Biochemist: The target is an ABM domain-containing protein: MKIHLTVILKSKLDNIELFSSKLKDLVAQSTKELACLQYDLHQDKEDSSIFIFHETWKDKAGLDNHNQQTYIKEFFAAAKTLLEVEPIVYSTSRVE

The starting design is a 64-residue minibinder: SADEEFDGYMFFLAFMGSLIANGLVTDAFVQSLIPFLEDWQRKNPDSPKIQREAAAAIAKLRAQ

Predicted structure:
């Protein structure tokens, strides 16, 4: 069964451009994974420090493989000092 | 430092904890996290922080 995630990230104000650059790199690498069906990065129009991912993964195994990637672990190691707050994750279903 | 790098890894594990709590990962993936924590302990025998925090995280993952 597909997995739909919405992930909300808030950068520290001084780190917005650096964090945006790292998120773009994350998009480039994540979209190469065969199990990645959607990996859209959006930035809030009112607060430029807020970034939102809309992700769709083929199944749990695909998401597991993504989370095992070295580039994911490296991203989180860097993100610890760049983020204002911990990421917020919503696991969602489409409302019919 | 080793402690700072470990804190980065623990930040990753905190995010994984959210996925685990929501049933979004396989049991095999949860168990695969343990060797990485054990590797941190093996490489840093003199860090009380790494020893304590890795042990607690391992115990939590095994209870999953």
């Amino acid at each position: 069964m597909k997995i739909h995630l919405t992930v909300i990230l808030k950068s520290k104000l001084d780190n917005i451009e650096l964090f945006s650059s790292k998120l773009k790199d994350l998009v480039a690498q994540s979209t190469k994974e065969l199990a990645c069906l959607q990996y859209d990065l959006h930035q809030d129009k009112e607060d430029s420090s807020i970034f939102i991912f809309h992700e769709t993964w083929k199944d749990k195994a695909g998401l597991d493989n993504h989370n095992q990637q070295t580039y994911i672990k490296e991203f989180f190691a860097a993100a610890k000092t760049l983020l204002e707050v911990e990421p917020i994750v919503y696991s969602t279903s489409r409302v019919e | 430092s080793a402690d700072e790098e470990f804190d980065g890894y623990m930040f990753f594990l905190a995010f994984m904890g959210s996925l685990i709590a929501n049933g979004l990962v396989t049991d095999a993936f949860v168990q695969s996290l343990i060797p990485f924590l054990e590797d941190w302990q093996r490489k840093n025998p003199d860090s009380p922080k790494i020893q304590r925090e890795a042990a607690a995280a391992i115990a939590k993952l095994r209870a999953q």

Where do they meet?

Structural biologist: On the binder's first helix, Phe11, Phe12 and Phe15 surround target Phe76, with Phe15 reaching the strand residues Val7 and Val89. In the following loop, binder Leu24 lies against target Ile3 and Ser91, while Gly23 and Thr26 hydrogen-bond to target Lys60 and Asp64, respectively. The second helix places Phe29 against target Asp64, Asn67 and Gln68. All structures and outcomes here are predictions, not laboratory measurements.

Biochemist: What does Leu24Glu do in the binder's loop?

Structural biologist: The mutant ranks about level with the starting design, which remains the parent. Glutamate touches target Ile3 and Ser91 just as leucine does, so a negative charge seems tolerated here.

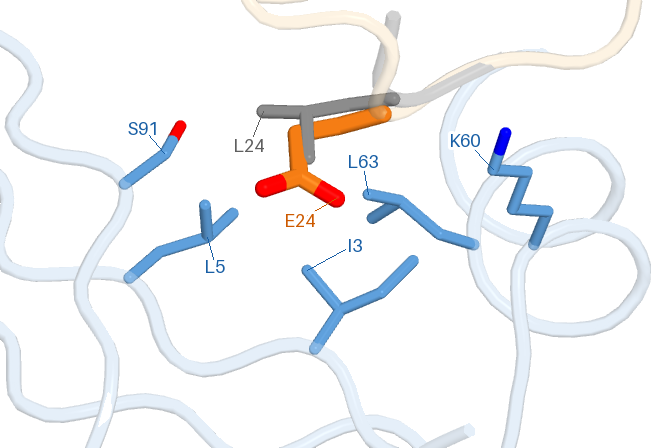
Leu24Glu, with the old side chain gray, the new one orange, and target Ile3, Leu5, Lys60, Leu63 and Ser91 blue. Throughout, dashed lines are the polar contacts of just the one model drawn; only those that persist from model to model count as bonds in the text.

Biochemist: And Phe36Glu, on the second helix?

Structural biologist: It comes out far ahead in the prediction and becomes the parent. Phenylalanine only grazes target Lys73, whereas glutamate forms a salt bridge with it. Trading an underused hydrophobic ring for a complementary charge probably explains the gain.

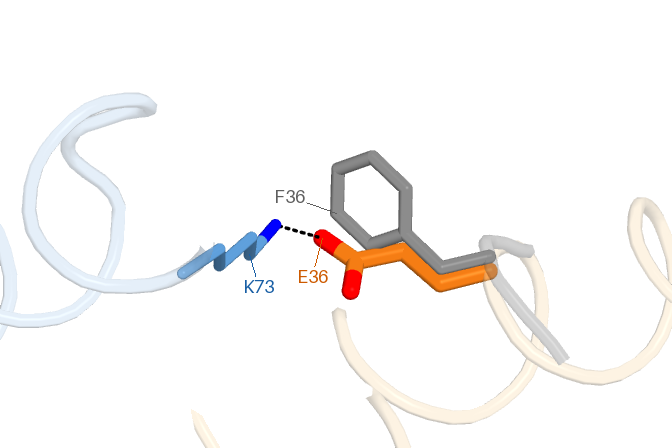
Phe36Glu beside target Lys73.

Biochemist: What about Phe11Ile, on the first helix?

Structural biologist: That ranks lower than the parent. Isoleucine keeps target Phe76, Ala79 and Lys80 but loses Leu83 and Pro87. The shorter, branched side chain apparently cannot span the patch.

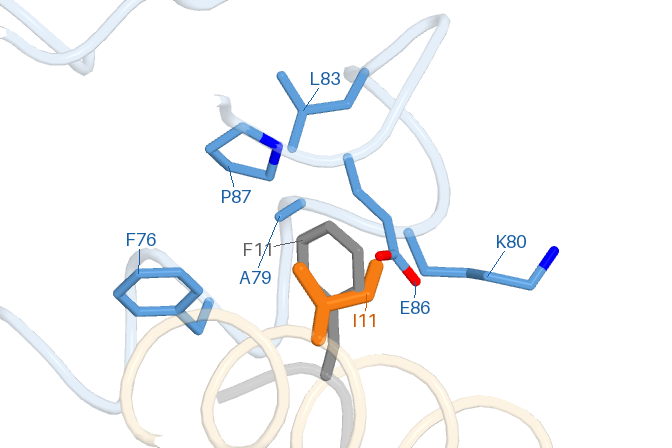
Phe11Ile with target Phe76, Ala79, Lys80, Leu83 and Pro87.

Biochemist: And Phe11Trp?

Structural biologist: The modelled interaction gets weaker. Tryptophan reaches target Val85 and Glu86 but gives up Phe76. Phenylalanine stays, and may be the size that best bridges target Phe76 and the loop carrying Leu83 and Pro87.

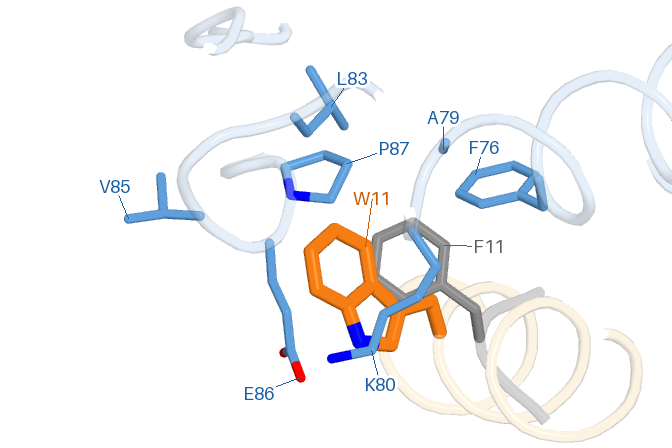
Phe11Trp with target Phe76, Leu83, Val85, Glu86 and Pro87.

Biochemist: Back in the loop, how does Leu24Lys fare?

Structural biologist: It ranks far lower. Lysine keeps leucine's contact with target Ser91 and even adds a hydrogen bond to it, so those contacts don't explain the drop. Since glutamate is tolerated in the starting design, repulsion from nearby target Lys60 is one possibility.

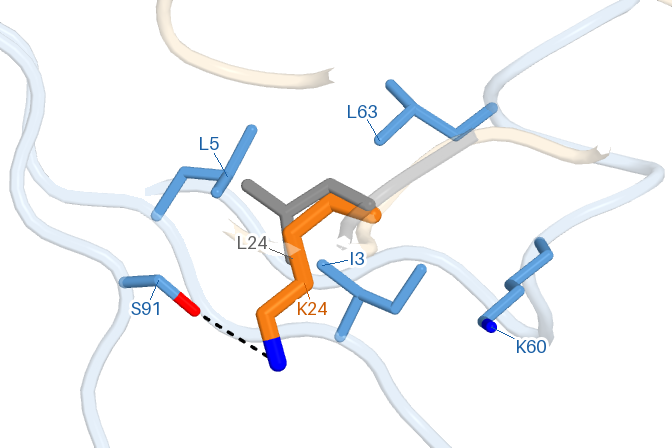
Leu24Lys near target Ile3, Lys60, Leu63 and Ser91.

Biochemist: What happens with Leu24Ala?

Structural biologist: The ranking hardly moves, and the parent stays. Where leucine rests on target Ser91, alanine only brushes Ile3, Lys60, Leu63 and Ser91. Leucine's bulk evidently adds little.

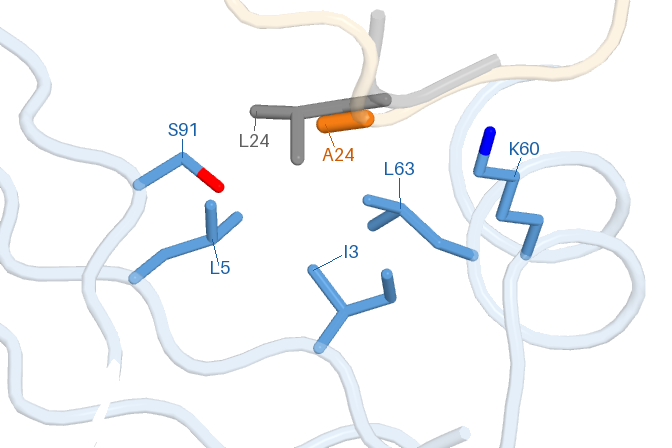
Leu24Ala near target Ile3, Lys60, Leu63 and Ser91.

Biochemist: And Leu24Val?

Structural biologist: This mutant ranks higher, so Val24 joins Glu36 in the parent. The side chain leaves polar Ser91 for the target's hydrophobic Ile3 and Leu63, while binder Asn22 picks up Ser91. Valine's compact branch likely fits a spot that alanine can scarcely reach.

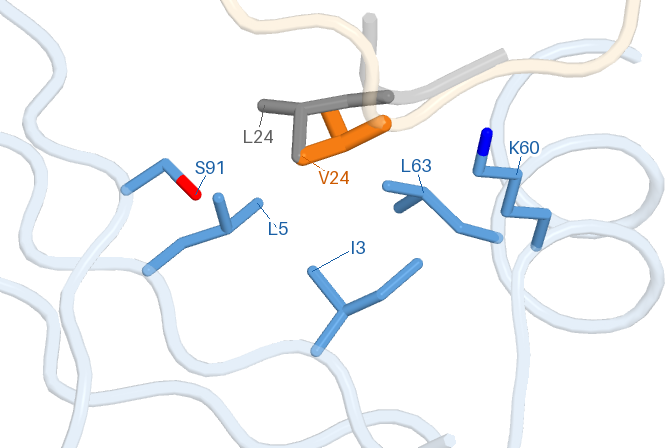
Leu24Val with target Ile3, Leu63 and Ser91.

Biochemist: What does Gln41Lys do on the second helix?

Structural biologist: It comes out about even and isn't kept. Neither side chain makes lasting contact with the target.

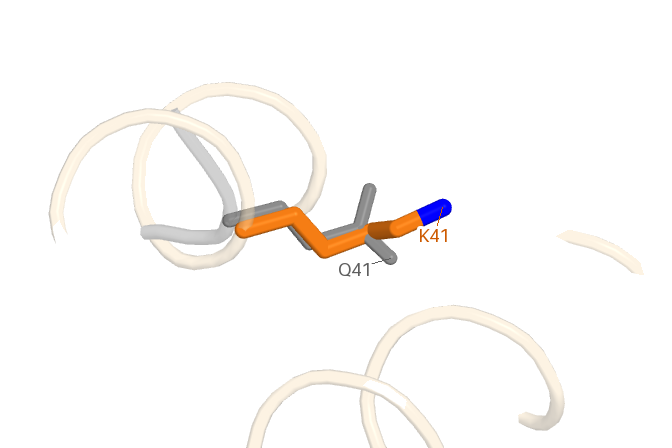
Gln41Lys, with no target residue close enough to draw.

Biochemist: And Ser47Asp, in the loop beyond that helix?

Structural biologist: The modelled interaction is essentially unchanged, so serine stays. Neither residue consistently touches the target, which presumably leaves the new charge without a partner there.

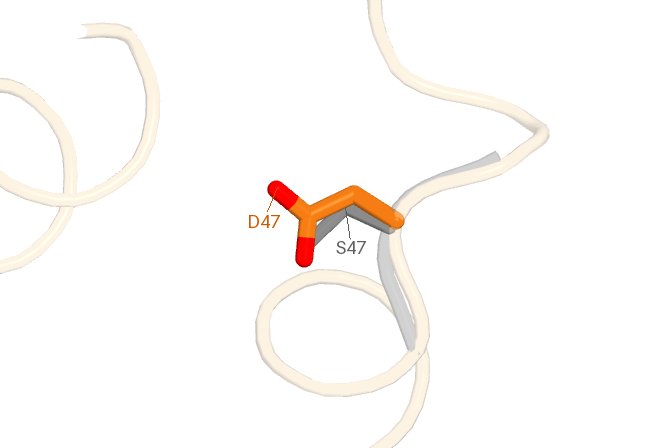
Ser47Asp, with no target residue near enough to show.

Biochemist: How about Phe12Gln, on the first helix?

Structural biologist: It comes out behind in the prediction. Phenylalanine lies against target Ile72, Lys73 and Phe76. Glutamine loses Ile72 and hydrogen-bonds to the backbone of target Asn67, while binder Met16 and Phe29 lose touch with that asparagine. The new bond seems too little to repay the lost packing.

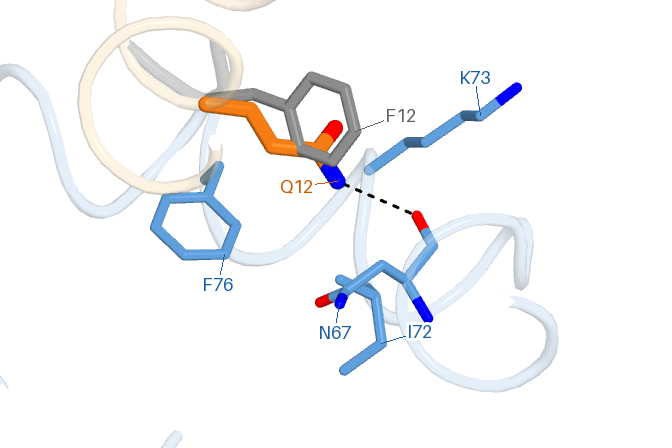
Phe12Gln with target Asn67, Ile72, Lys73 and Phe76.

Biochemist: What about Phe29Leu, on the second helix?

Structural biologist: The mutant ranks lower. Leucine holds on to target Asp64 and Gln68 but misses Asn67, and binder Phe15 loses target Val7. A flat ring may cover this polar helix surface better than a smaller aliphatic group.

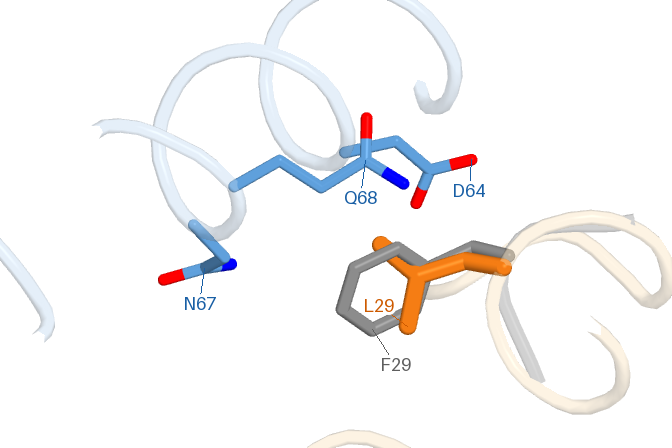
Phe29Leu beside target Asp64, Asn67 and Gln68.

Biochemist: How does Phe11Ile do now that the parent carries Val24?

Structural biologist: It again falls behind in the prediction. Isoleucine retains target Phe76 and Lys80 but loses Ala79, Leu83, Glu86 and Pro87. Its short reach appears to be a handicap in both backgrounds.

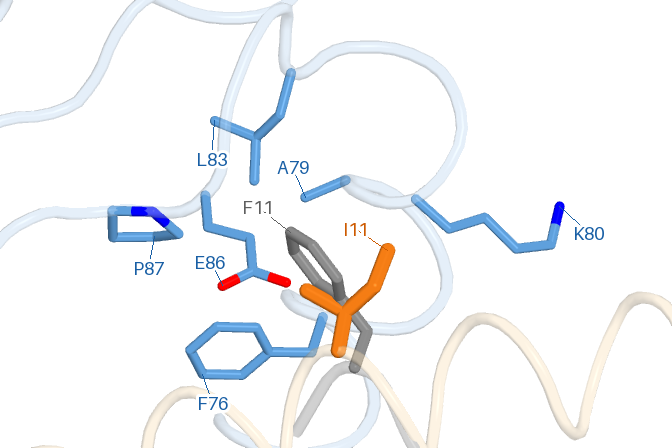
Phe11Ile with target Phe76, Ala79, Lys80, Leu83, Glu86 and Pro87.

Biochemist: And Phe29Trp?

Structural biologist: That weakens the modelled interaction, so Phe29 stays. Tryptophan keeps target Asp64 and Asn67 but drops Gln68. Both the smaller and the larger replacement lose part of this surface, suggesting that shape matters more than bulk.

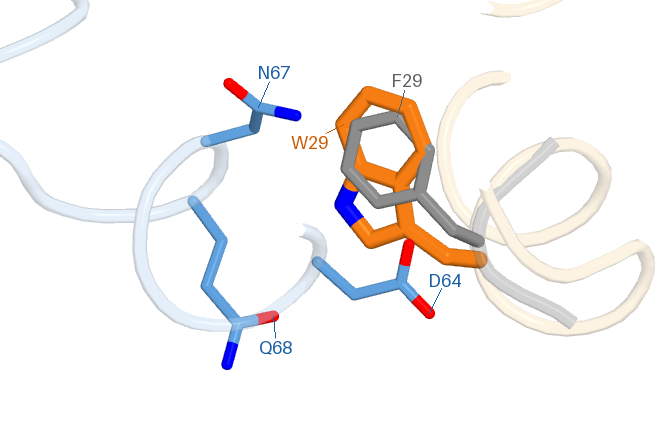
Phe29Trp beside target Asp64, Asn67 and Gln68.

Biochemist: What does Phe12Ile do?

Structural biologist: It ranks far below the parent. Isoleucine loses target Ile72 and Lys73, keeping only Phe76. The losses spread along the helix: binder Asp7, Phe11 and Phe15 part from target Lys80, Phe76 and Val7, respectively. A side chain branched so near the backbone may disturb how the whole helix sits.

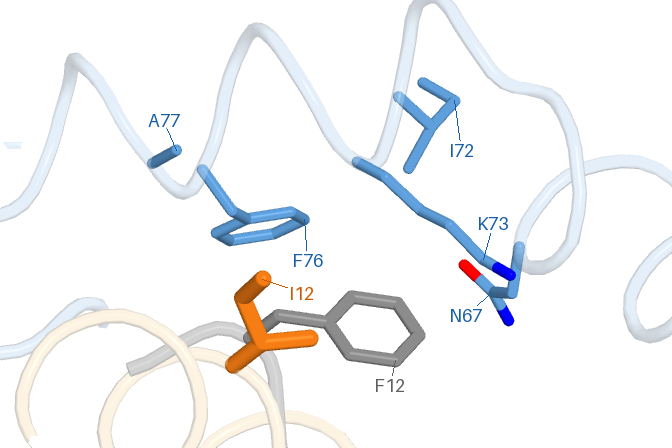
Phe12Ile with target Asn67, Ile72, Lys73, Phe76 and Ala77.

Biochemist: And Phe12Trp?

Structural biologist: The modelled interaction gets stronger, and this mutant becomes the parent. Tryptophan keeps target Lys73 and Phe76, gives up Ile72, and rests against Asn67 while hydrogen-bonding to its backbone. Binder Phe29 loses its own contact with Asn67. Glutamine also bonds to that backbone yet ranks lower, so the benefit probably comes from combining a hydrogen-bond donor with a broad aromatic face.

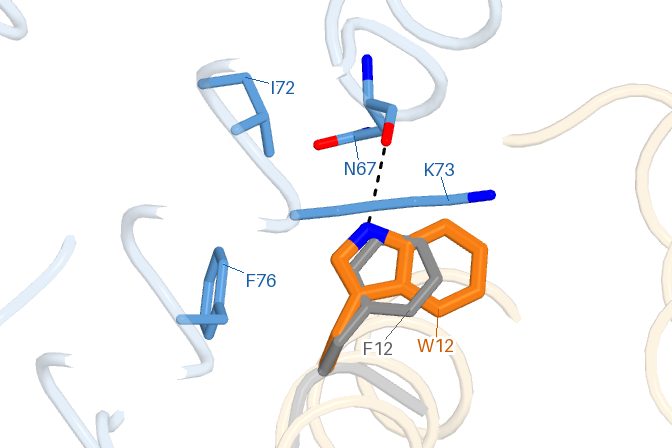
Phe12Trp with target Asn67, Ile72, Lys73 and Phe76.

Biochemist: What about Asn22Lys, on the first helix?

Structural biologist: It ranks about the same and isn't carried forward. Lysine keeps asparagine's contact with target Ser91 and adds Val89, but that extra reach brings no evident benefit.

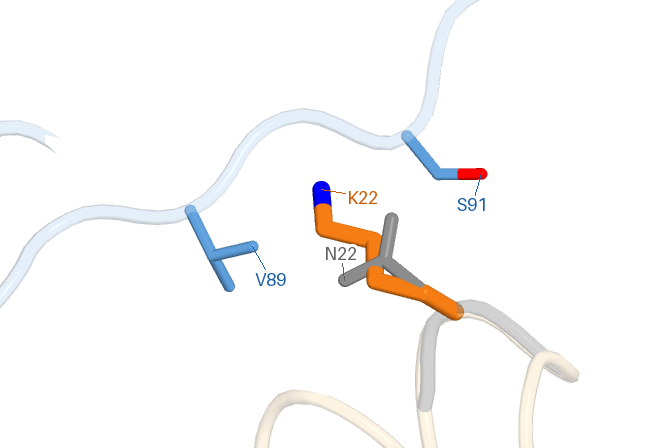
Asn22Lys beside target Val89 and Ser91.

Biochemist: Which design ranks highest overall?

Structural biologist: Phe12Trp + Leu24Val + Phe36Glu, which comes out far ahead of the start and has a confidently predicted interface. Its sequence is: SADEEFDGYMFWLAFMGSLIANGVVTDAFVQSLIPELEDWQRKNPDSPKIQREAAAAIAKLRAQ

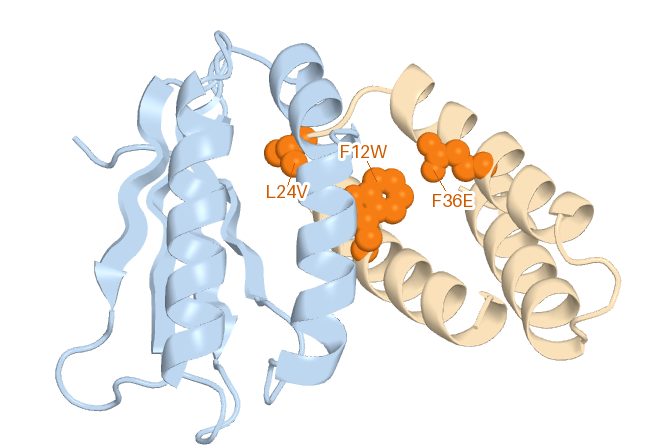
The whole final complex, with the target pale blue, the binder pale orange, and the side chains of Trp12, Val24 and Glu36 as orange spheres.

Biochemist: So what does this target want from a binder?

Structural biologist: The predictions favor an aromatic cluster around target Phe76. That means phenylalanine at binder position 11, extending to target Leu83 and Pro87, and tryptophan at 12, reaching the backbone of target Asn67. They also favor a compact hydrophobic valine at 24 against target Ile3 and Leu63, phenylalanine at 29 over target Asp64 and Gln68, and glutamate at 36 opposite target Lys73. Binder Phe15 and the hydrogen bonds from Gly23 and Thr26 also belong to the interface, though no mutant tests them.

They disfavor isoleucine or tryptophan at 11, leucine or tryptophan at 29, glutamine at 12, and especially isoleucine at 12 and lysine at 24. The charges tried at 22, 41 and 47 make little difference, so an added charge seems most useful where it meets an opposite one on the target.